Interface mutations in a nanobody designed against a LytTR family regulator

The site on the LytTR family transcriptional regulator from Lacihabitans posed a mixed chemical problem. Leucine and phenylalanine side chains lay among acidic and basic groups, so a binder had to cover nonpolar surface while accommodating charges of both signs. All structures described here, and every gain, loss or lack of change, were estimated by computation rather than measured.

Target sequence (possibly a single domain): MKTKTREIVPNEIIHLVADINYTTIYFKDGTSFYSSYALGHFEKKHKLPSNFLRINRSIIINTDFLGKVKNEAGKMYAYLQNGNCFKISRRRTFLFSEFD

Starting nanobody (VHH): QVQLVESGGGLVQAGGSLRLSCAASGSDFRFVRRGWYRQAPGKQRELVAAILSSRFIYYADSVKGRFTISRDNAKNTVYLQMNSLKPGDTAVYYCNLASVDYDDDYEYWGQGTQVTVSS

Residues were numbered sequentially along each chain, without an antibody scheme. All mutations were in the nanobody, and each mutant was compared with the baseline, meaning the best design up to that point.

1. Tyr106→Ala removed an aromatic ring from CDR3 that had no consistent contact with the target. The mutant was predicted to bind much more weakly than the starting design. It could not be placed reliably on the target, and direct contacts did not explain the loss.

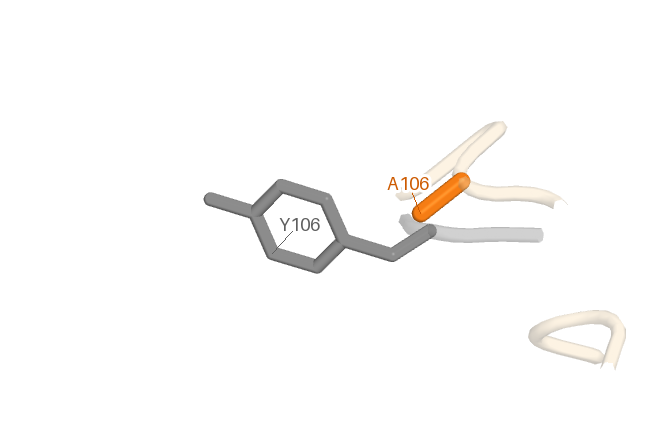
Tyr106→Ala laid onto the baseline pose, with the old side chain gray and the new one orange; target residues, blue in close-ups, were too distant to be drawn. Each close-up shows one of several predicted models, with close polar atoms joined by dashes; a bond that most other predictions lack is treated as absent in the text.

2. Ser54→Asn enlarged a CDR2 residue whose backbone formed a hydrogen bond with target Asp64. Predicted binding was essentially unchanged, and serine was retained. Asn54 only grazed Asp64, which suggested that the original hydrogen bond contributed little on balance.

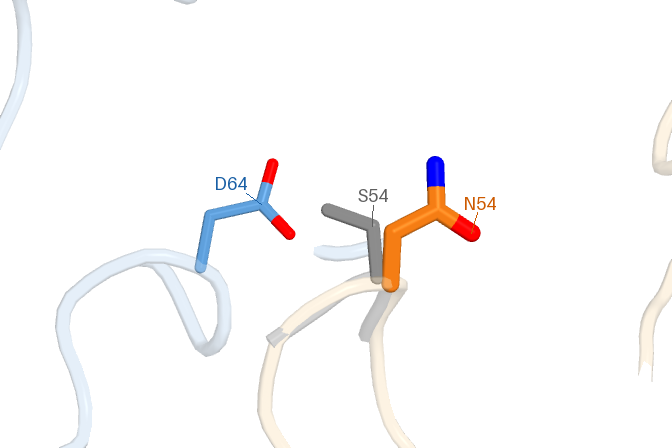
Ser54→Asn beside target Asp64.

3. Phe31→Met + Asp105→Leu altered a CDR1 residue that brushed target Ser50 and a CDR3 residue that formed salt bridges with target Arg91 and Arg92. The mutant scored below the baseline, and its binding geometry was uncertain. Leucine cannot pair with arginine as a carboxylate does, so loss of the salt bridges was a plausible cause, although Met31 may also have contributed.

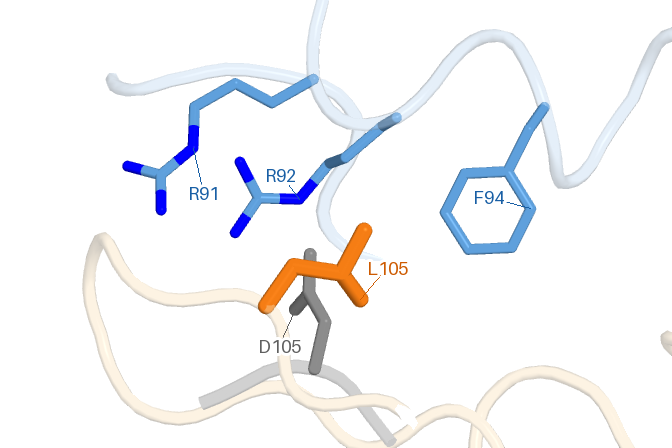
Asp105→Leu with target Arg91, Arg92 and Phe94.

4. Leu52→Ile + Arg55→Gly changed two CDR2 residues. Leu52 rested against target Phe96 and Phe99, while Arg55 made marginal contact with target Asp64 and Gln81. Together the mutations were predicted to weaken binding greatly, and no dependable complex emerged. Glycine may have made the loop too flexible, but this comparison alone could not separate the two changes.

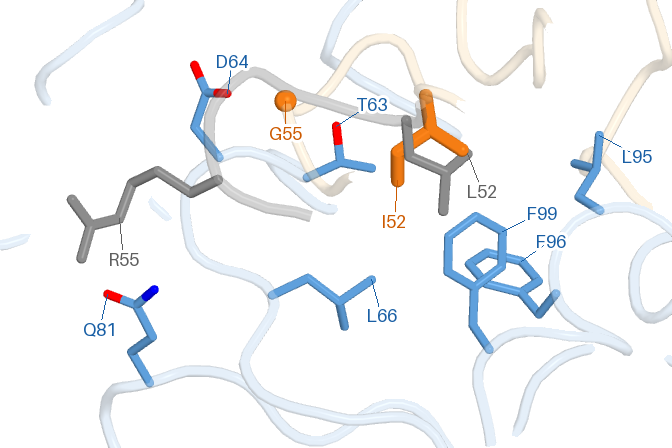
Leu52→Ile + Arg55→Gly laid onto the baseline pose, near target Asp64, Gln81, Phe96 and Phe99.

5. Tyr58→Glu replaced a CDR2 ring that lay against target Phe99. This mutant was predicted to bind far worse, and its contacts could not be assigned. Glutamate probably offered the phenylalanine less nonpolar surface while bringing a negative charge close to target Glu98.

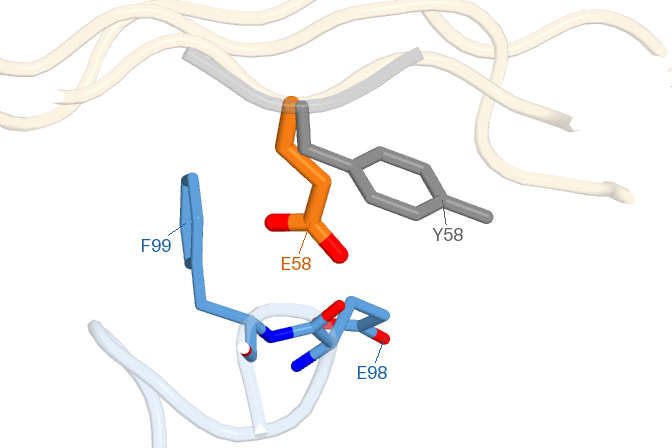
Tyr58→Glu superimposed on the baseline pose, with target Glu98 and Phe99.

6. Arg34→Ile + Tyr102→His paired changes in CDR1 and CDR3. Arg34 scarcely reached target Ser50, whereas Tyr102 contacted target Glu43, Lys44 and Arg54 and made a backbone hydrogen bond to Glu43. The mutant was predicted to bind more weakly and had no well-defined placement. The smaller histidine may have covered those long side chains less well, or Ile34 may have disturbed the nanobody itself.

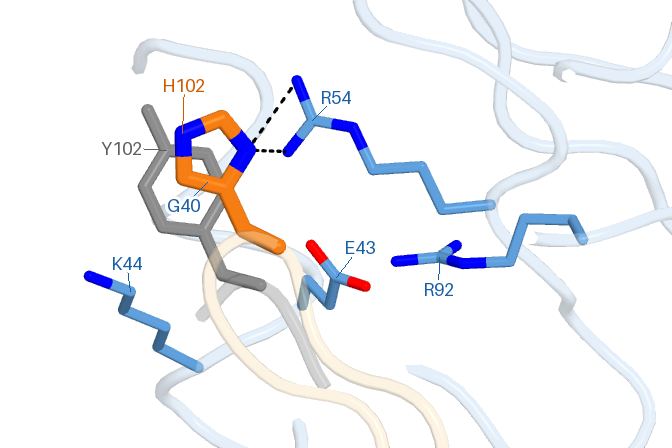
Tyr102→His among target Gly40, Glu43, Lys44, Arg54 and Arg92.

7. Asp101→Tyr exchanged a charge for a ring at a CDR3 position that hydrogen-bonded through its backbone to target Arg92. The mutant scored about level with the baseline and was not adopted. Tyr101 kept the same bond, presumably because a main-chain interaction depends little on the side chain attached.

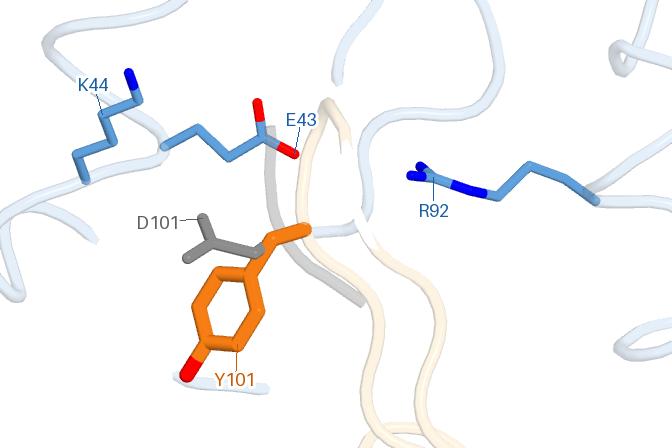
Asp101→Tyr with target Glu43, Lys44 and Arg92.

8. Ser54→Pro + Tyr102→Asp affected the serine bonded to target Asp64 and the ring lying on target Glu43, Lys44 and Arg54. Binding was predicted to be much weaker, with no trustworthy bound arrangement. Either mutation could have been responsible: proline restricts the backbone and lacks an amide hydrogen, while aspartate would replace a broad contact surface with a charge repelled by Glu43.

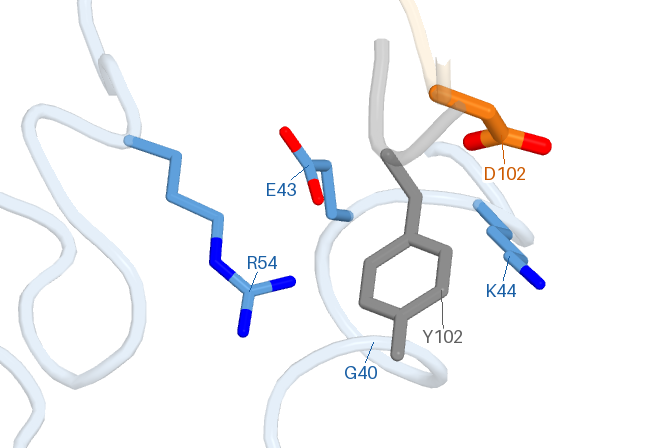
Tyr102→Asp with target Gly40, Glu43, Lys44 and Arg54.

9. Leu52→Ile, made on its own, moved the branch point of the side chain contacting target Phe96 and Phe99. The mutant was predicted to bind more tightly and became the baseline. Ile52 kept both phenylalanine contacts and also reached target Thr63, while nanobody Asp28 gained a hydrogen bond to target His46. Branching nearer the backbone apparently fitted this surface better without sacrificing nonpolar character. The result also implicated Gly55 in the loss seen with mutant 4.

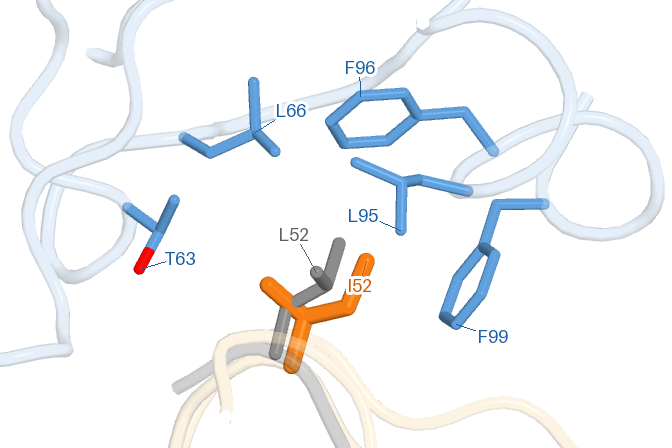
Leu52→Ile among target Thr63, Leu66, Leu95, Phe96 and Phe99.

10. Ile52→Leu + Tyr102→Asp restored leucine where isoleucine met target Thr63, Phe96 and Phe99, and replaced a tyrosine that now contacted target Glu43 and Lys44. The pair scored far below the baseline and yielded no reliable complex. Reversion alone should only have surrendered the preceding gain, so the larger drop suggested that aspartate was poorly tolerated near Glu43, consistent with mutant 8.

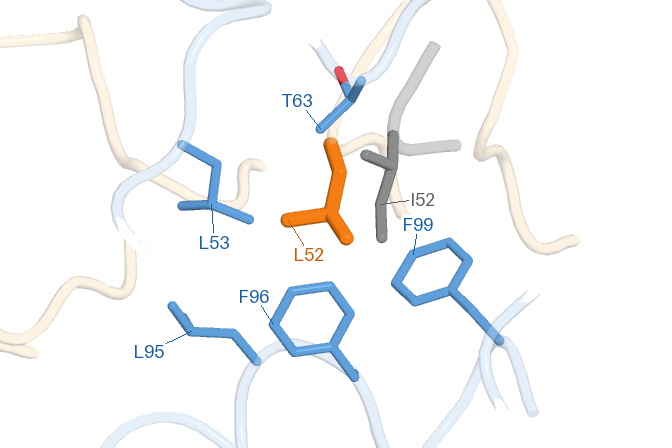
Ile52→Leu among target Leu53, Thr63, Leu95, Phe96 and Phe99.

11. Arg30→Ser + Tyr102→Pro shortened a CDR1 arginine that touched target Ser50 and hydrogen-bonded to the backbone of target Leu48, and removed the ring on target Glu43 and Lys44. The mutant was predicted to bind far worse, and its orientation was unresolved. Lost reach at position 30 or a distorted CDR3 could each have accounted for this.

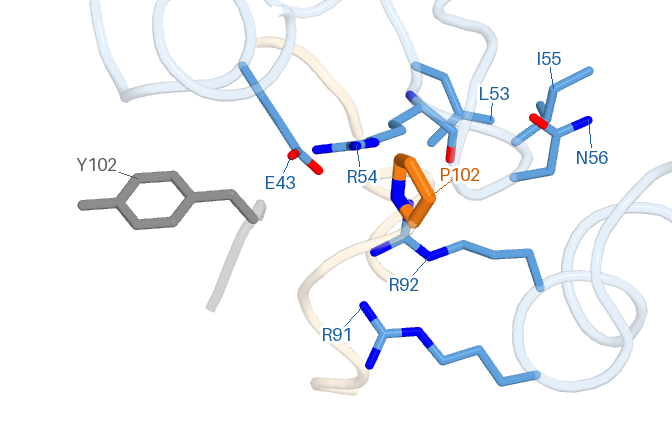
Tyr102→Pro laid onto the baseline pose, near target Glu43, Arg54, Arg91 and Arg92.

12. Ile52→Thr + Arg55→Lys altered the residue seated on target Thr63, Phe96 and Phe99, along with one that skimmed target Asp64 and Gln81. The combination was predicted to weaken binding sharply, leaving no credible model of the new contacts. Threonine branches like isoleucine but is smaller and polar, and it probably suited the aromatic patch poorly. An effect of Lys55 could not be excluded.

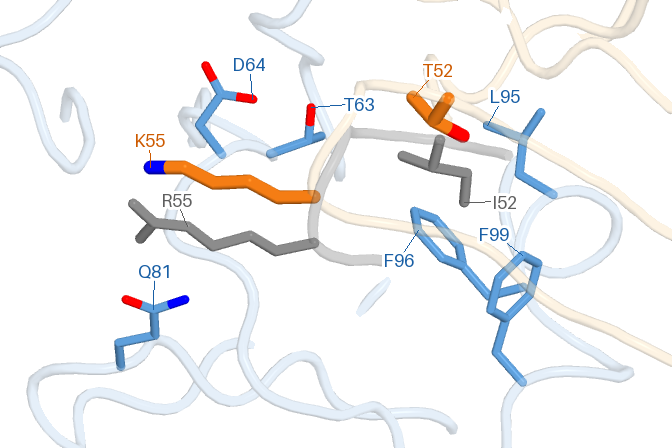
Ile52→Thr + Arg55→Lys superimposed on the baseline pose, near target Thr63, Asp64, Gln81, Phe96 and Phe99.

13. Tyr58→Lys + Asp101→Gly replaced a ring that in this baseline contacted target Glu98 and Phe99, and an aspartate lightly touching target Glu43 and Arg92. The mutant was predicted to bind better, and both mutations were carried forward with Ile52. Lys58 lay against Phe99, and the Gly101 backbone hydrogen-bonded to Arg92. Nanobody Arg33 shifted its hydrogen bond from the backbone of target Leu95 to that of target Phe94 and gained contact with Phe99. Framework Tyr37 acquired a hydrogen bond to Glu98, while nanobody Asp28 lost its bond to target His46. Lysine may have supplied nonpolar contact through its methylene groups and, unlike the glutamate of mutant 5, a charge compatible with Glu98. Removing an acid near Glu43 may also have helped, so neither mutation could be credited alone.

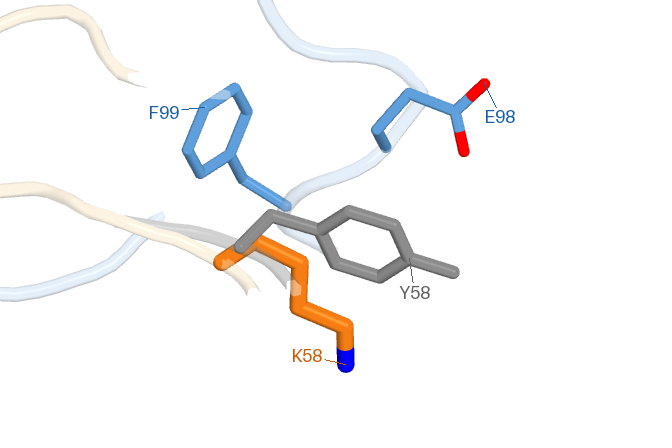
Tyr58→Lys beside target Glu98 and Phe99.

14. Asp104→Phe substituted a large nonpolar group for a CDR3 acid in glancing contact with target Arg91. The mutant was predicted to bind about as well as the baseline, which was kept. Phe104 made similarly slight contact, suggesting that the position was too peripheral for either side chain to matter much.

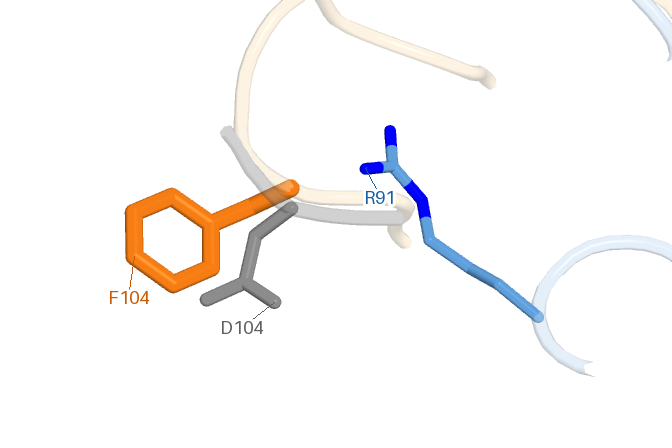
Asp104→Phe beside target Arg91.

15. Arg30→Ser + Val100→Asp changed an arginine by then only loosely touching target His46, Leu48, Pro49 and Ser50, and a CDR3 valine nestled against target Leu53, Arg92 and Leu95. The mutant scored far below the baseline. Ser30 just reached Ser50, and Asp100 sat near the like charge of target Glu43. Nanobody Asp105 also lost both salt bridges and its contact with target Phe94. A carboxylate in place of a nonpolar contact probably displaced CDR3, although the share due to Ser30 was unknown.

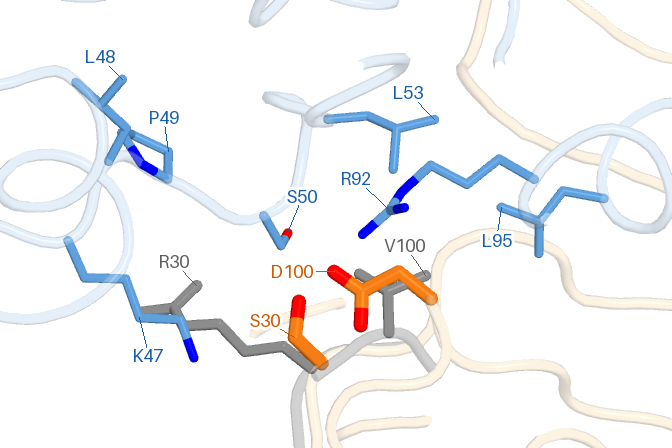
Arg30→Ser + Val100→Asp with target residues including Ser50, Leu53, Arg92 and Leu95.

16. Ile52→Trp introduced a bulky aromatic group where isoleucine met target Thr63, Phe96 and Phe99. Much weaker binding was predicted. Trp52 still touched both phenylalanines but no longer Thr63, and nanobody Arg33 lost contact with Phe99. A hydrogen bond gained between nanobody Ser53 and target Asp64 did not compensate. With the leucine and threonine variants, this suggested that shape mattered here as well as hydrophobicity.

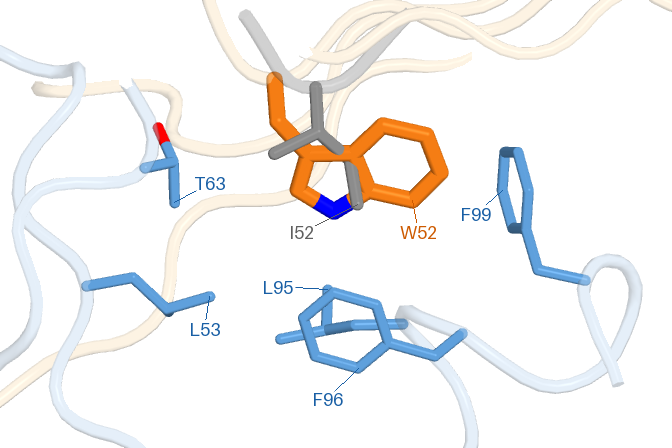
Ile52→Trp among target Leu53, Thr63, Leu95, Phe96 and Phe99.

17. Arg55→Ser + Tyr106→Ala shortened an arginine that brushed target Asp64 and a tyrosine with no persistent target contact. The pair was predicted to strengthen binding, and both mutations were kept. Ser55 hydrogen-bonded to the backbone of Asp64, and Ala106 lightly touched target Phe94. The serine hydroxyl, absent from the glycine and lysine tried there, offered a plausible source of the gain. However, Ser55 was never examined alone, and the contacts did not explain why Ala106 was accepted here after its large penalty in the starting design.

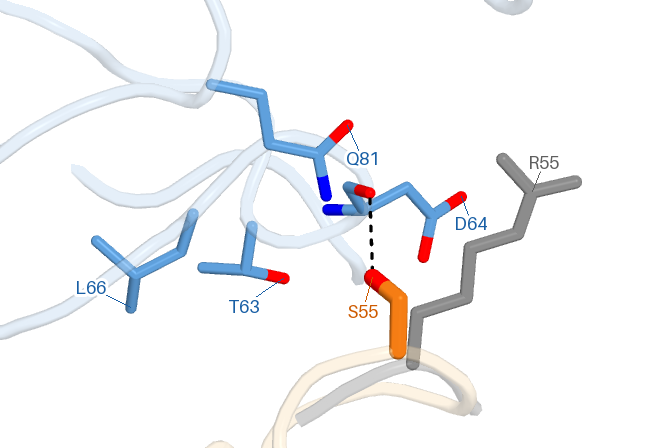
Arg55→Ser with target Thr63, Asp64, Leu66 and Gln81.

The best design overall was mutant 17, carrying Leu52→Ile + Arg55→Ser + Tyr58→Lys + Asp101→Gly + Tyr106→Ala. It was predicted to bind far better than the starting nanobody, and its interface was modelled with confidence.

Final sequence: QVQLVESGGGLVQAGGSLRLSCAASGSDFRFVRRGWYRQAPGKQRELVAAIISSSFIKYADSVKGRFTISRDNAKNTVYLQMNSLKPGDTAVYYCNLASVGYDDDAEYWGQGTQVTVSS

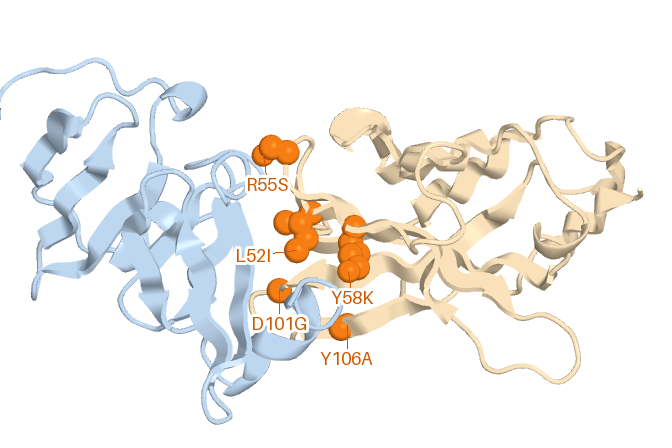
The whole final complex, with the target pale blue, the nanobody pale orange and the side chains that differ from the start as orange spheres.

Taken together, the predictions favored a binder that covered the target's nonpolar surface with closely fitting side chains. Target Phe99 was surrounded by nanobody Arg33, Ala50, Ile52, Phe56 and Lys58, while nanobody Val32 and Val100 covered target Leu53. The clearest preference was for isoleucine at position 52, ahead of leucine and far ahead of tryptophan. Position 58 appeared to need nonpolar surface without negative charge, as tyrosine or lysine provided.

Around this core, the favored design paired Asp105 with target Arg91 and Arg92, and Tyr37 with target Glu98. Its Arg30, Arg33, Ser53 and Ser55 hydrogen-bonded to the target backbone. Nanobody positions 101 and 104 tolerated quite different side chains, whereas the effect of Ala106 depended on the surrounding sequence.

The predictions argued against glutamate at binder position 58 and glycine at 55. Less certainly, because the evidence came from paired mutations, they disfavored aspartate at 100, threonine at 52, loss of the acid at 105 and replacement of Tyr102, particularly by aspartate.